Q: The target is the glycine cleavage system H protein from unclassified Nitrosomonadales, or possibly one domain of it: MRTINELKFSQDHVWLAHIDSNKYHLGITDFAQDLLGDIVFVDIKLNVAIPPNSPLGIIESVKTASDIVSPANIKVIGLNPLIEKSPETINDKPYETWICEITLDSDVEIDNLLNYEHYLDLIKE

The starting binder is an antibody Fv: VH: EVQLQQSGAELVRPGALVKLSCKASGFTITIRAIHWVKQRPEQGLEWIGWINLRYGKTIYDPRFRGKASITADTSSNTAYLQLSSLTSEDAAVYYCATGPGKRLFLISYWGQGTTLTVSA VL: DIQMTQSPSSLFASLGGKVTITCKASQDISYFLAWFQHKPGKGPRLLIHYASTLQPGIPSRFSGSGSGRDYSFSISNLEPEDIATYYCLQYHDLNTFGGGTKLEIK

The two are predicted to dock like this:
């Protein structure tokens, strides 16, 4: 189990967790799932290169449709099967429930992401 | 093929209550949301709300709370729109609609509409 | 509550010509905008979703663009069957239709 201090965060409320080599898990933050409400549908673009700040997929709650915004130059290589079956798990355990597995082109892109403390400063009202 | 068949035209008196129906075929109403939309000639289309039986949710636009009630009957695969305390402003064509697959908010399939006339 | 402002409310155009309709959202709705065609006696027809994605079977002379708050819809090479009322719909936060645009061809 990874700790929240091992995660990297984007300004668009996406987190990355390193797995091995150039592979990462990607999910959304607790702040993001709270704003969305009950999540009912996720659709992700597979096996295409996605630049930073572009949609990698969509996420729908009972009242809101939102893009999932890529934090870096990535390629999505797999979906979490739990999300297809039970997308509401994201609401319950947002930092354990990864949405997709991605590859990064370069480690340098991680250096520009936020740690948890700086992310908390970002979402202060 | 996805189809929505709506009930026929209604002529009702002010203050009355009416219940419009929308029978689905080609899918079950337990897996797709059913939306209701009002159309008056000069006001265009107005979204009323939707029902999603999979998640047990019904949501209304605030302008229709207290006016509209959306229900469904799974045994007949039919959604209903009930309008209460009818006035001339409720006279309109009412559509039911649904989206593709699991998408909740993208409306892509429409019924033929039901004309509601309110006369004194 | 998201408001949609659609312009113009009516249009006259010539066969073979081009028309453009705009919608402006009261707040950022990303790409969650659809365009519909509505003819009397029928339910509306979805033409475009996600701002620019054409539905299967819709001719390429229909197009959409925009993001954020500002969206455009165009019909090129106008045909008689394009006489209809056109609506935008935001589906980012619940659903809100624009006021509609009546298209007439002379």
């Amino acid at each position: 189990m990874r700790t929240i201090n091992e995660l990297k965060f984007s300004q668009d409320h996406v987190w990355l967790a390193h797995i091995d080599s150039n592979k990462y898990h990607l999910g959304i933050t607790d702040f993001a799932q709270d704003l969305l409400g009950d999540i009912v549908f996720v659709d992700i673009k597979l096996n295409v290169a996605i630049p930073p700040n572009s949609p990698l997929g969509i996420i729908e709650s009972v009242k809101t449709a939102s893009d999932i915004v890529s934090p870096a130059n990535i390629k999505v290589i797999g979906l979490n099967p739990l999300i297809e079956k039970s997308p509401e798990t994201i609401n319950d355990k947002p930092y354990e429930t990864w949405i997709c597995e991605i590859t990064l082109d370069s480690d340098v892109e991680i250096d520009n992401l936020l740690n948890y403390e700086h992310y908390l400063d970002l979402i202060k009202e | 093929e996805v189809q929505l068949q709506q009930s026929g035209a209604e002529l009702v008196r002010p203050g009355a209550l009416v219940k419009l129906s929308c029978k689905a075929s080609g899918f079950t109403i337990t897996i797709r949301a059913i939306h209701w939309v009002k159309q008056r000639p000069e006001q265009g289309l107005e979204w009323i709300g939707w029902i999603n039986l999979r998640y047990g949710k019904t949501i209304y636009d605030p302008r229709f709370r207290g006016k509209a009630s959306i229900t469904a009957d799974t045994s007949s695969n039919t959604a209903y729109l009930q309008l209460s305390s009818l006035t001339s402003e409720d006279a309109a064509v009412y559509y039911c609609a649904t989206g593709p697959g699991k998408r909740l908010f993208l409306i892509s399939y429409w019924g033929q509409g039901t004309t509601l006339t309110v006369s004194a | 509550d998201i408001q949609m402002t659609q312009s113009p409310s009516s249009l006259f155009a010539s066969l073979g010509g081009k028309v453009t309709i705009t919608c402006k959202a009261s707040q950022d709705i990303s790409y969650f905008l659809a365009w519909f065609q509505h003819k009397p006696g029928k339910g509306p027809r979805l033409l475009i979703h996600y701002a620019s994605t054409l539905q299967p079977g819709i001719p390429s002379r229909f197009s959409g663009s925009g993001s954020g708050r500002d969206y455009s819809f165009s019909i090129s090479n106008l045909e008689p069957e394009d006489i209809a009322t056109y609506y935008c719909l935001q589906y980012h936060d619940l659903n809100t239709f624009g006021g509609g645009t009546k298209l007439e061809i002379k």

Where on the target is the site?

A: It lies mainly on strands, around the target's Val40 and Phe41 and the stretch from Ile58 to Asp67, which includes a loop bearing Val62 and Lys63. Binder residues are marked VH or VL and numbered sequentially along each chain, not by an antibody scheme; unmarked residues are the target's. Every structure, and every verdict on whether binding rises, falls or holds, is computed rather than measured.

Q: Call the best design so far the template, and compare each variant with it. Is binding better after VL p.Ser30Pro, or not?

A: It is predicted to be worse, so the template stays. VL Ser30, in CDR-L1, hydrogen-bonds to Asp67, while the proline variant has no reliable pose. Proline lacks a hydroxyl and restricts the backbone, and either could account for the loss.

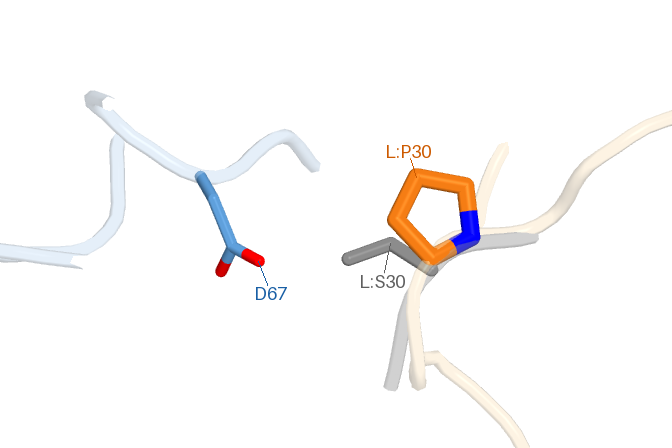
VL p.Ser30Pro beside Asp67, with the old side chain gray, the new one orange and the target's residues blue. Here and below, any dashes link polar atoms that lie close in one sampled model; the description keeps to bonds found in a majority of the models.

Q: Does VH p.Leu104Pro make this a weaker binder?

A: No, a stronger one by prediction, and it becomes the template. In CDR-H3, the leucine rests against Val40 and Val62 and makes a backbone hydrogen bond to Glu60. Proline keeps only the Val40 contact, so the contacts don't explain the gain. Its ring may hold the loop in a useful shape.

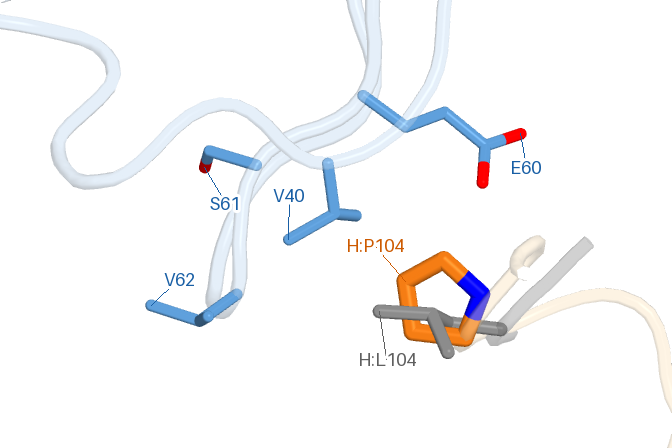
VH p.Leu104Pro with the target's Val40, Glu60, Ser61 and Val62.

Q: Is the variant with VH p.Arg54Tyr and VL p.Tyr50Leu going to bind worse?

A: Yes, far worse in the prediction, and neither change is kept. In the template, VH Arg54 hydrogen-bonds to the Lys85 backbone, while VL Tyr50 lies against Ile58 and hydrogen-bonds to Asp67. The variant cannot be placed with confidence. A leucine side chain cannot supply that bond to Asp67, but either change could be responsible.

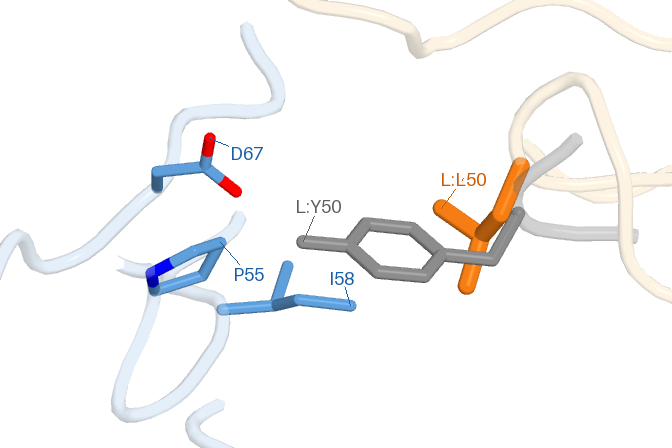
VL p.Tyr50Leu with the target's Pro55, Ile58 and Asp67.

Q: Is binding preserved with VL p.Phe32Trp and VL p.Tyr91Lys?

A: No, predicted binding is greatly reduced, and the template stands. VL Phe32 covers Ile58, Ala65, Ser66 and Asp67, whereas VL Tyr91 only grazes Glu60 and Ala65. No dependable pose emerges for the variant. Tryptophan may crowd a close fit, or lysine may bring charge into a sheltered spot.

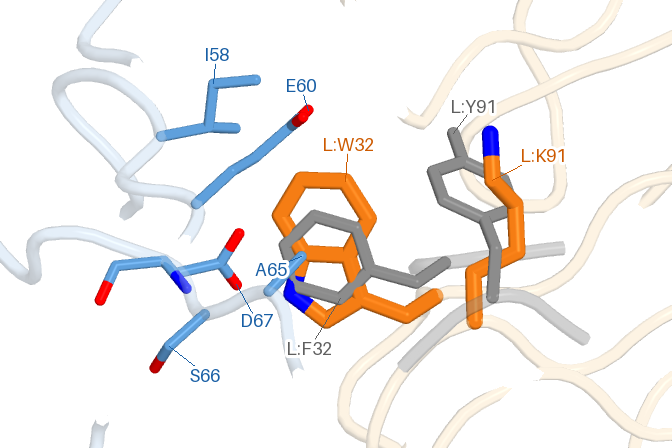
VL p.Phe32Trp and VL p.Tyr91Lys with the target's Ile58, Glu60 and Ala65 to Asp67.

Q: Do VH p.Arg103Tyr, VL p.Ser30His and VL p.Phe32Met together tend to improve or spoil binding?

A: They are predicted to spoil it badly, so all are dropped. VH Arg103 lies against Phe41 and Glu60 and forms a salt bridge with the latter, which neutral tyrosine cannot do. The VL changes replace the serine bonded to Asp67 and the ring covering that strand. With the new pose uncertain, the blame cannot be divided.

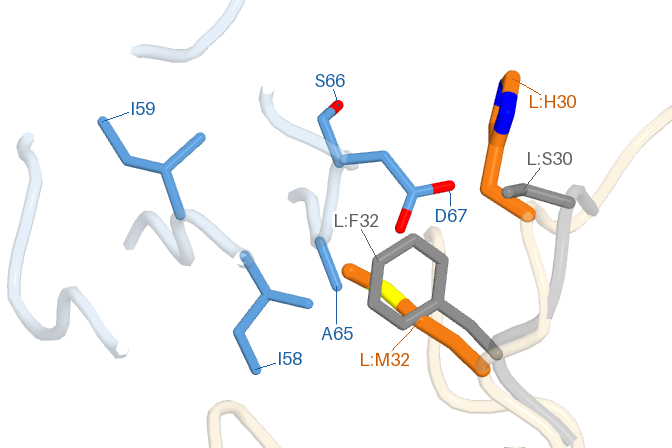
VL p.Phe32Met and VL p.Ser30His, laid onto the template's pose, with the target's Ile58, Ile59 and Ala65 to Asp67.

Q: How should VH p.Tyr55Met with VL p.His92Lys rank against the template?

A: Above it in predicted binding, and both changes carry forward. VH Met55 sits against Val40 as the tyrosine does, a flexible nonpolar chain on a nonpolar surface. VL Lys92 keeps the histidine's hydrogen bonds to the Ala65 backbone, including a main-chain pairing that needs no particular side chain. VH Arg54 also gains a bond to the Val40 backbone. Neither change can be credited alone.

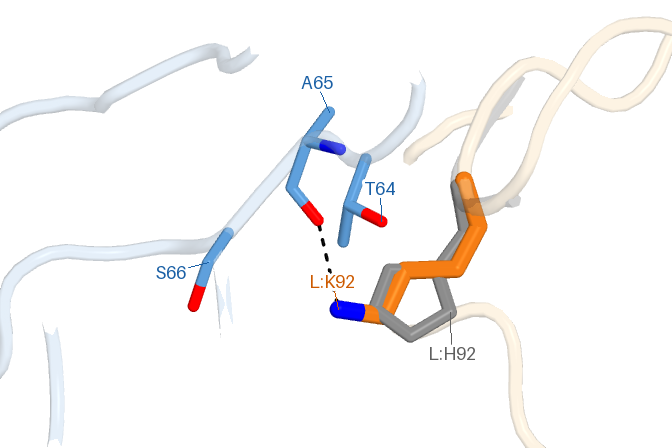
VL p.His92Lys with the target's Thr64, Ala65 and Ser66.

Q: Is binding better after VH p.Lys102Asn, or not?

A: It is computed to be worse, so the lysine stays. VH Lys102 hydrogen-bonds to the backbone of Glu84, in a helix, while asparagine merely brushes Phe41. The shorter side chain probably cannot span the gap.

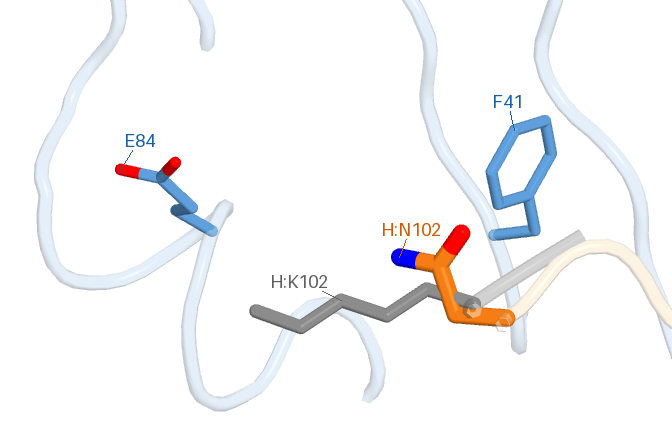
VH p.Lys102Asn with the target's Phe41 and Glu84.

Q: Do VH p.Met55Phe and VL p.Tyr91Ala make a weaker binder?

A: Yes, a far weaker one as modelled, and the template is unchanged. VH Phe55 keeps the Val40 contact and adds Glu88, while VH Arg54 switches its hydrogen bond from the Val40 backbone to that of Lys85. VL Ala91, like the tyrosine, scarcely meets Ala65. The new ring may disturb CDR-H2, or alanine may leave a cavity within the binder; the contacts don't settle it.

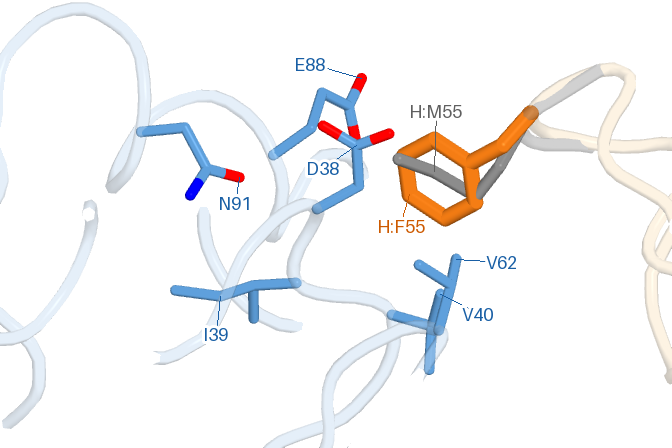
VH p.Met55Phe with target residues including Asp38, Val40, Val62 and Glu88.

Q: Is the VH p.Trp50Tyr variant going to bind worse?

A: No, it is expected to bind better and becomes the template. Tyrosine keeps the tryptophan's hydrogen bond to the Val62 backbone but gives up the packing against that residue, and VH Phe105 loses a contact with Glu60. Those losses don't explain an improvement, though a smaller hydrogen-bond donor may fit more easily.

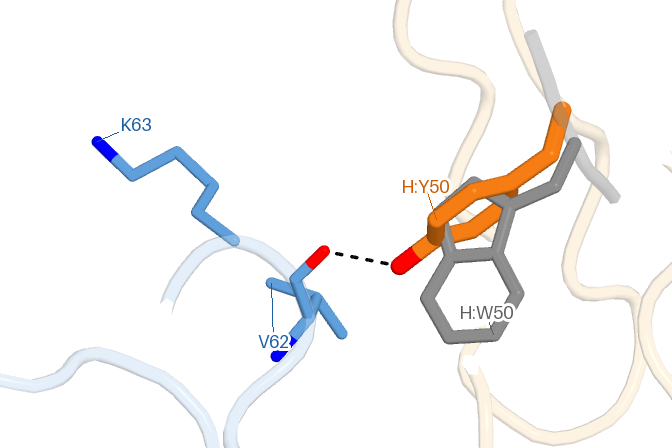
VH p.Trp50Tyr with the target's Val62 and Lys63.

Q: Is binding preserved with VH p.Asn52Leu, VH p.Phe105Met and VL p.Asp93Leu?

A: Preserved and improved, the prediction says, so all three are adopted. VH Met105 retains the phenylalanine's contacts with Lys63 and Thr64, trades Val62 for Glu60, and makes a backbone hydrogen bond to Glu60. VL Lys92 gains a bond to Ser66. Like the residues they replace, VH Leu52 only skims Val40, and VL Leu93 only skims Lys63 and Thr64. The new bonds may help, but no change is isolated.

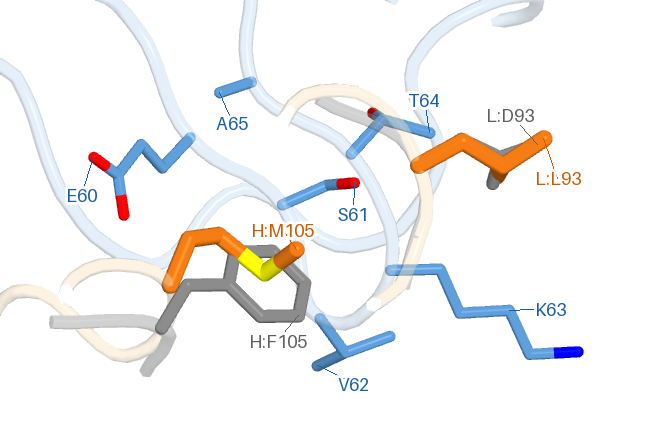
VH p.Phe105Met and VL p.Asp93Leu with the target's Glu60 to Ala65.

Q: Does VL p.Leu94Asp tend to improve or spoil binding?

A: It seems to do neither in the prediction, and the template keeps leucine. Both residues pair backbone to backbone with Lys63. Aspartate exchanges packing against that lysine for a salt bridge, and VH Met55 picks up Asp38. The cost of stripping water from the charges may cancel their attraction.

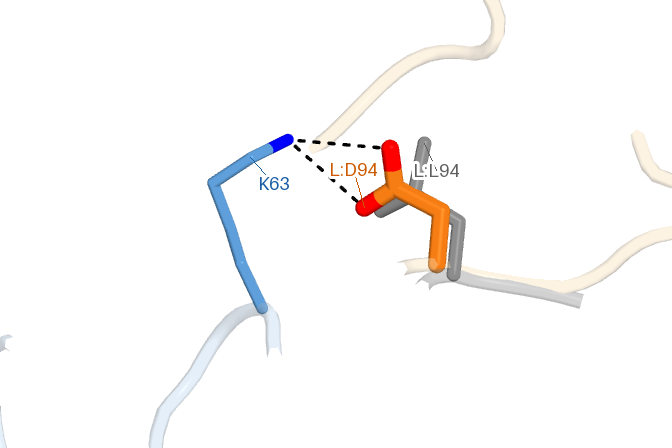
VL p.Leu94Asp with the target's Lys63.

Q: How should VL p.Tyr91Leu rank against the template?

A: About level in computed binding, so tyrosine remains. Either residue makes only glancing contact with Ala65. The aromatic ring appears dispensable, at least when a sizeable nonpolar side chain takes its place.

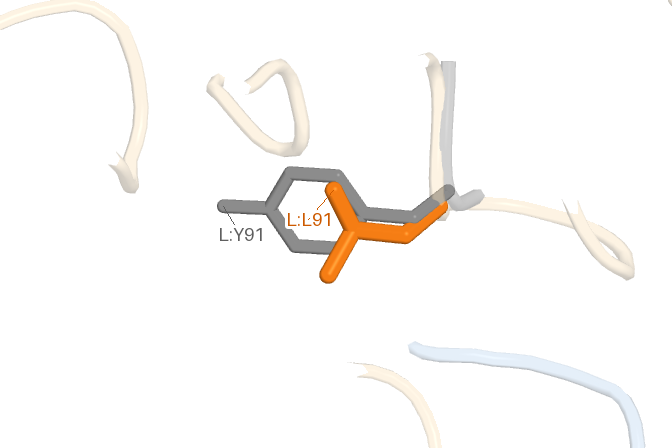
A close view of VL p.Tyr91Leu, with no target residue near enough to draw.

Q: Is binding better after VH p.Lys102Val and VL p.Leu94Glu, or not?

A: It is predicted to be far worse, and both are discarded. In this template VH Lys102 only lightly meets Val40, Phe41 and Glu84, while VL Leu94 packs and pairs with Lys63. The variant has no trustworthy pose. Since aspartate is tolerated at VL 94, suspicion leans toward the branched valine in CDR-H3, but the longer glutamate is not cleared.

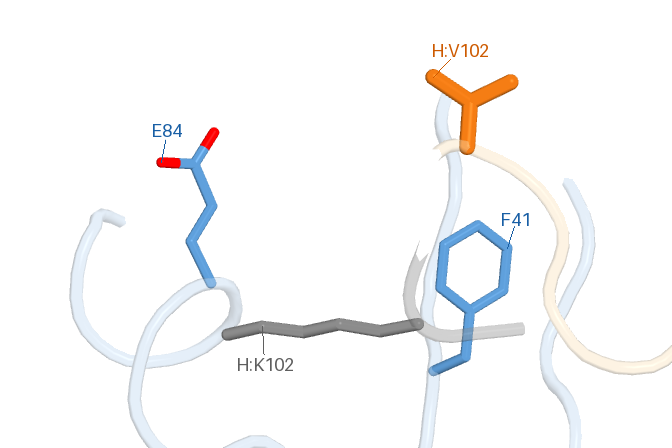
VH p.Lys102Val, laid onto the template's pose, with the target's Phe41 and Glu84.

Q: Does VL p.Tyr50Phe make this a weaker binder?

A: Yes, much weaker by prediction, so tyrosine stays. Only a hydroxyl is removed, yet this CDR-L2 residue loses its hydrogen bond to Asp67 and its packing against Ile58, and is left just grazing Asp67. The bonds from VL Ser30 to Asp67 and VL Lys92 to Ser66 go too. That suggests the hydroxyl helps seat VL along this strand.

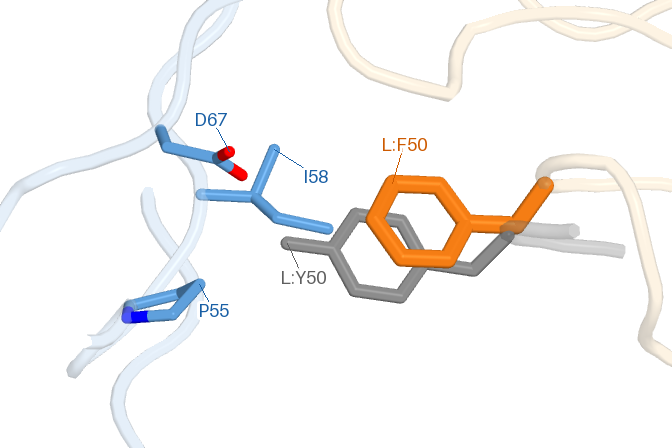
VL p.Tyr50Phe with the target's Pro55, Ile58 and Asp67.

Q: Is the variant with VH p.Ile59Leu and VH p.Met105Leu going to bind worse?

A: No, better as modelled, and it is the new template. VH Leu59 lies against Lys63, as the isoleucine does. VH Leu105 keeps Lys63 and Thr64 but loses the methionine's packing and backbone bond with Glu60, while VH Met55 gains Asp38. Leucine may suit the hydrocarbon stem of Lys63, but the contacts neither clearly explain the gain nor assign it to one change.

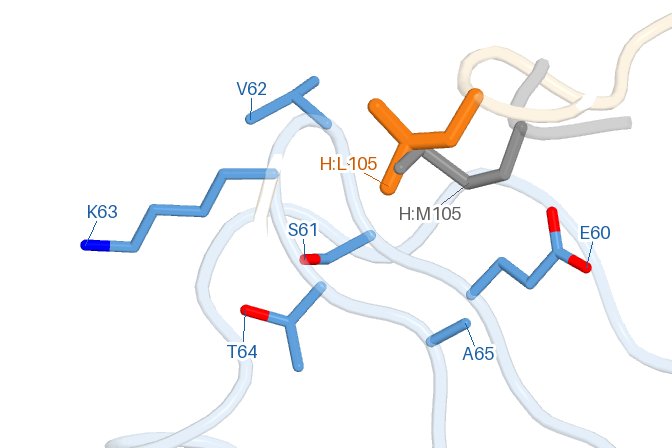
VH p.Met105Leu with the target's Glu60 to Ala65.

Q: Is binding preserved with VL p.Phe32Val and VL p.Leu93Val?

A: No, predicted binding falls sharply, and neither is kept. Where VL Phe32 spans Ile58 and Ala65 to Asp67, valine hardly reaches Ala65. VL Ser30 loses its bond to Asp67, VL Lys92 its bond to Ser66, and VL Tyr31 its contact with Pro55. VL 93 stays at the fringe of Lys63 and Thr64, so the missing ring is the likelier cause, though it is not tested alone.

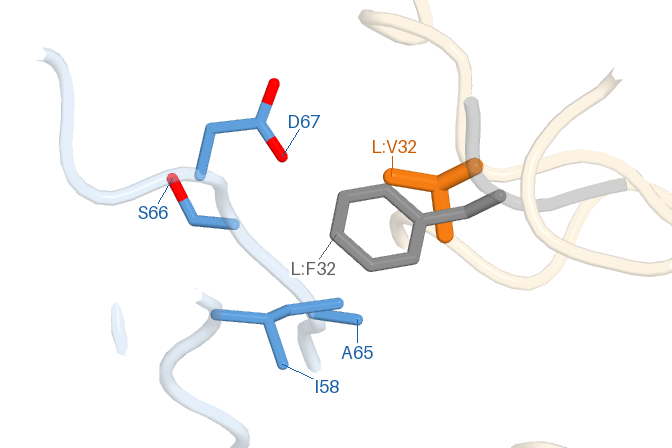
VL p.Phe32Val with the target's Ile58, Ala65, Ser66 and Asp67.

Q: Which design comes out best overall?

A: The one carrying VH p.Trp50Tyr, p.Asn52Leu, p.Tyr55Met, p.Ile59Leu, p.Leu104Pro and p.Phe105Leu, with VL p.His92Lys and p.Asp93Leu. It is predicted to bind far better than the start, with a confidently modelled interface.

Its sequence is: VH: EVQLQQSGAELVRPGALVKLSCKASGFTITIRAIHWVKQRPEQGLEWIGYILLRMGKTLYDPRFRGKASITADTSSNTAYLQLSSLTSEDAAVYYCATGPGKRPLLISYWGQGTTLTVSA VL: DIQMTQSPSSLFASLGGKVTITCKASQDISYFLAWFQHKPGKGPRLLIHYASTLQPGIPSRFSGSGSGRDYSFSISNLEPEDIATYYCLQYKLLNTFGGGTKLEIK

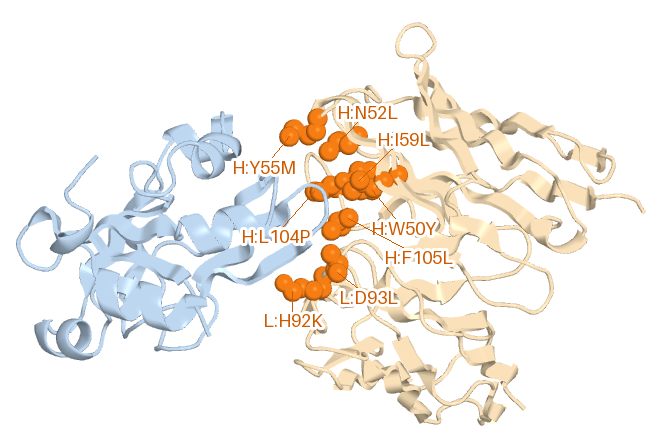
The whole final complex, with the target pale blue, the binder pale orange and side chains that differ from the start as orange spheres.

Q: What does this target want from a binder?

A: In VL, the predictions favor hydroxyls facing Asp67, from VL Ser30 and VL Tyr50, with the ring of VL Phe32 across Ile58 and Ala65 to Asp67, and VL Tyr31 on Pro55. VL 92 and 94 pair their backbones with Ala65 and Lys63. Lysine at VL 92 also bonds to Ser66, and leucine or aspartate serves at VL 94.

In VH, they favor tyrosine at 50 bonding to the Val62 backbone, and proline at 104 against Val40. Medium-sized nonpolar side chains, adopted only in combinations, put VH Met55 on Val40 and Val62, and VH Leu59 and VH Leu105 around Lys63. Salt bridges join VH Arg103 to Glu60 and VH Lys57 to Asp38, though neither is tested alone.

The predictions argue against removing the VL Tyr50 hydroxyl, placing proline at VL 30, or replacing VH Lys102 with asparagine. Every combination that replaces VL Phe32 also fares far worse, so that ring is best left in place.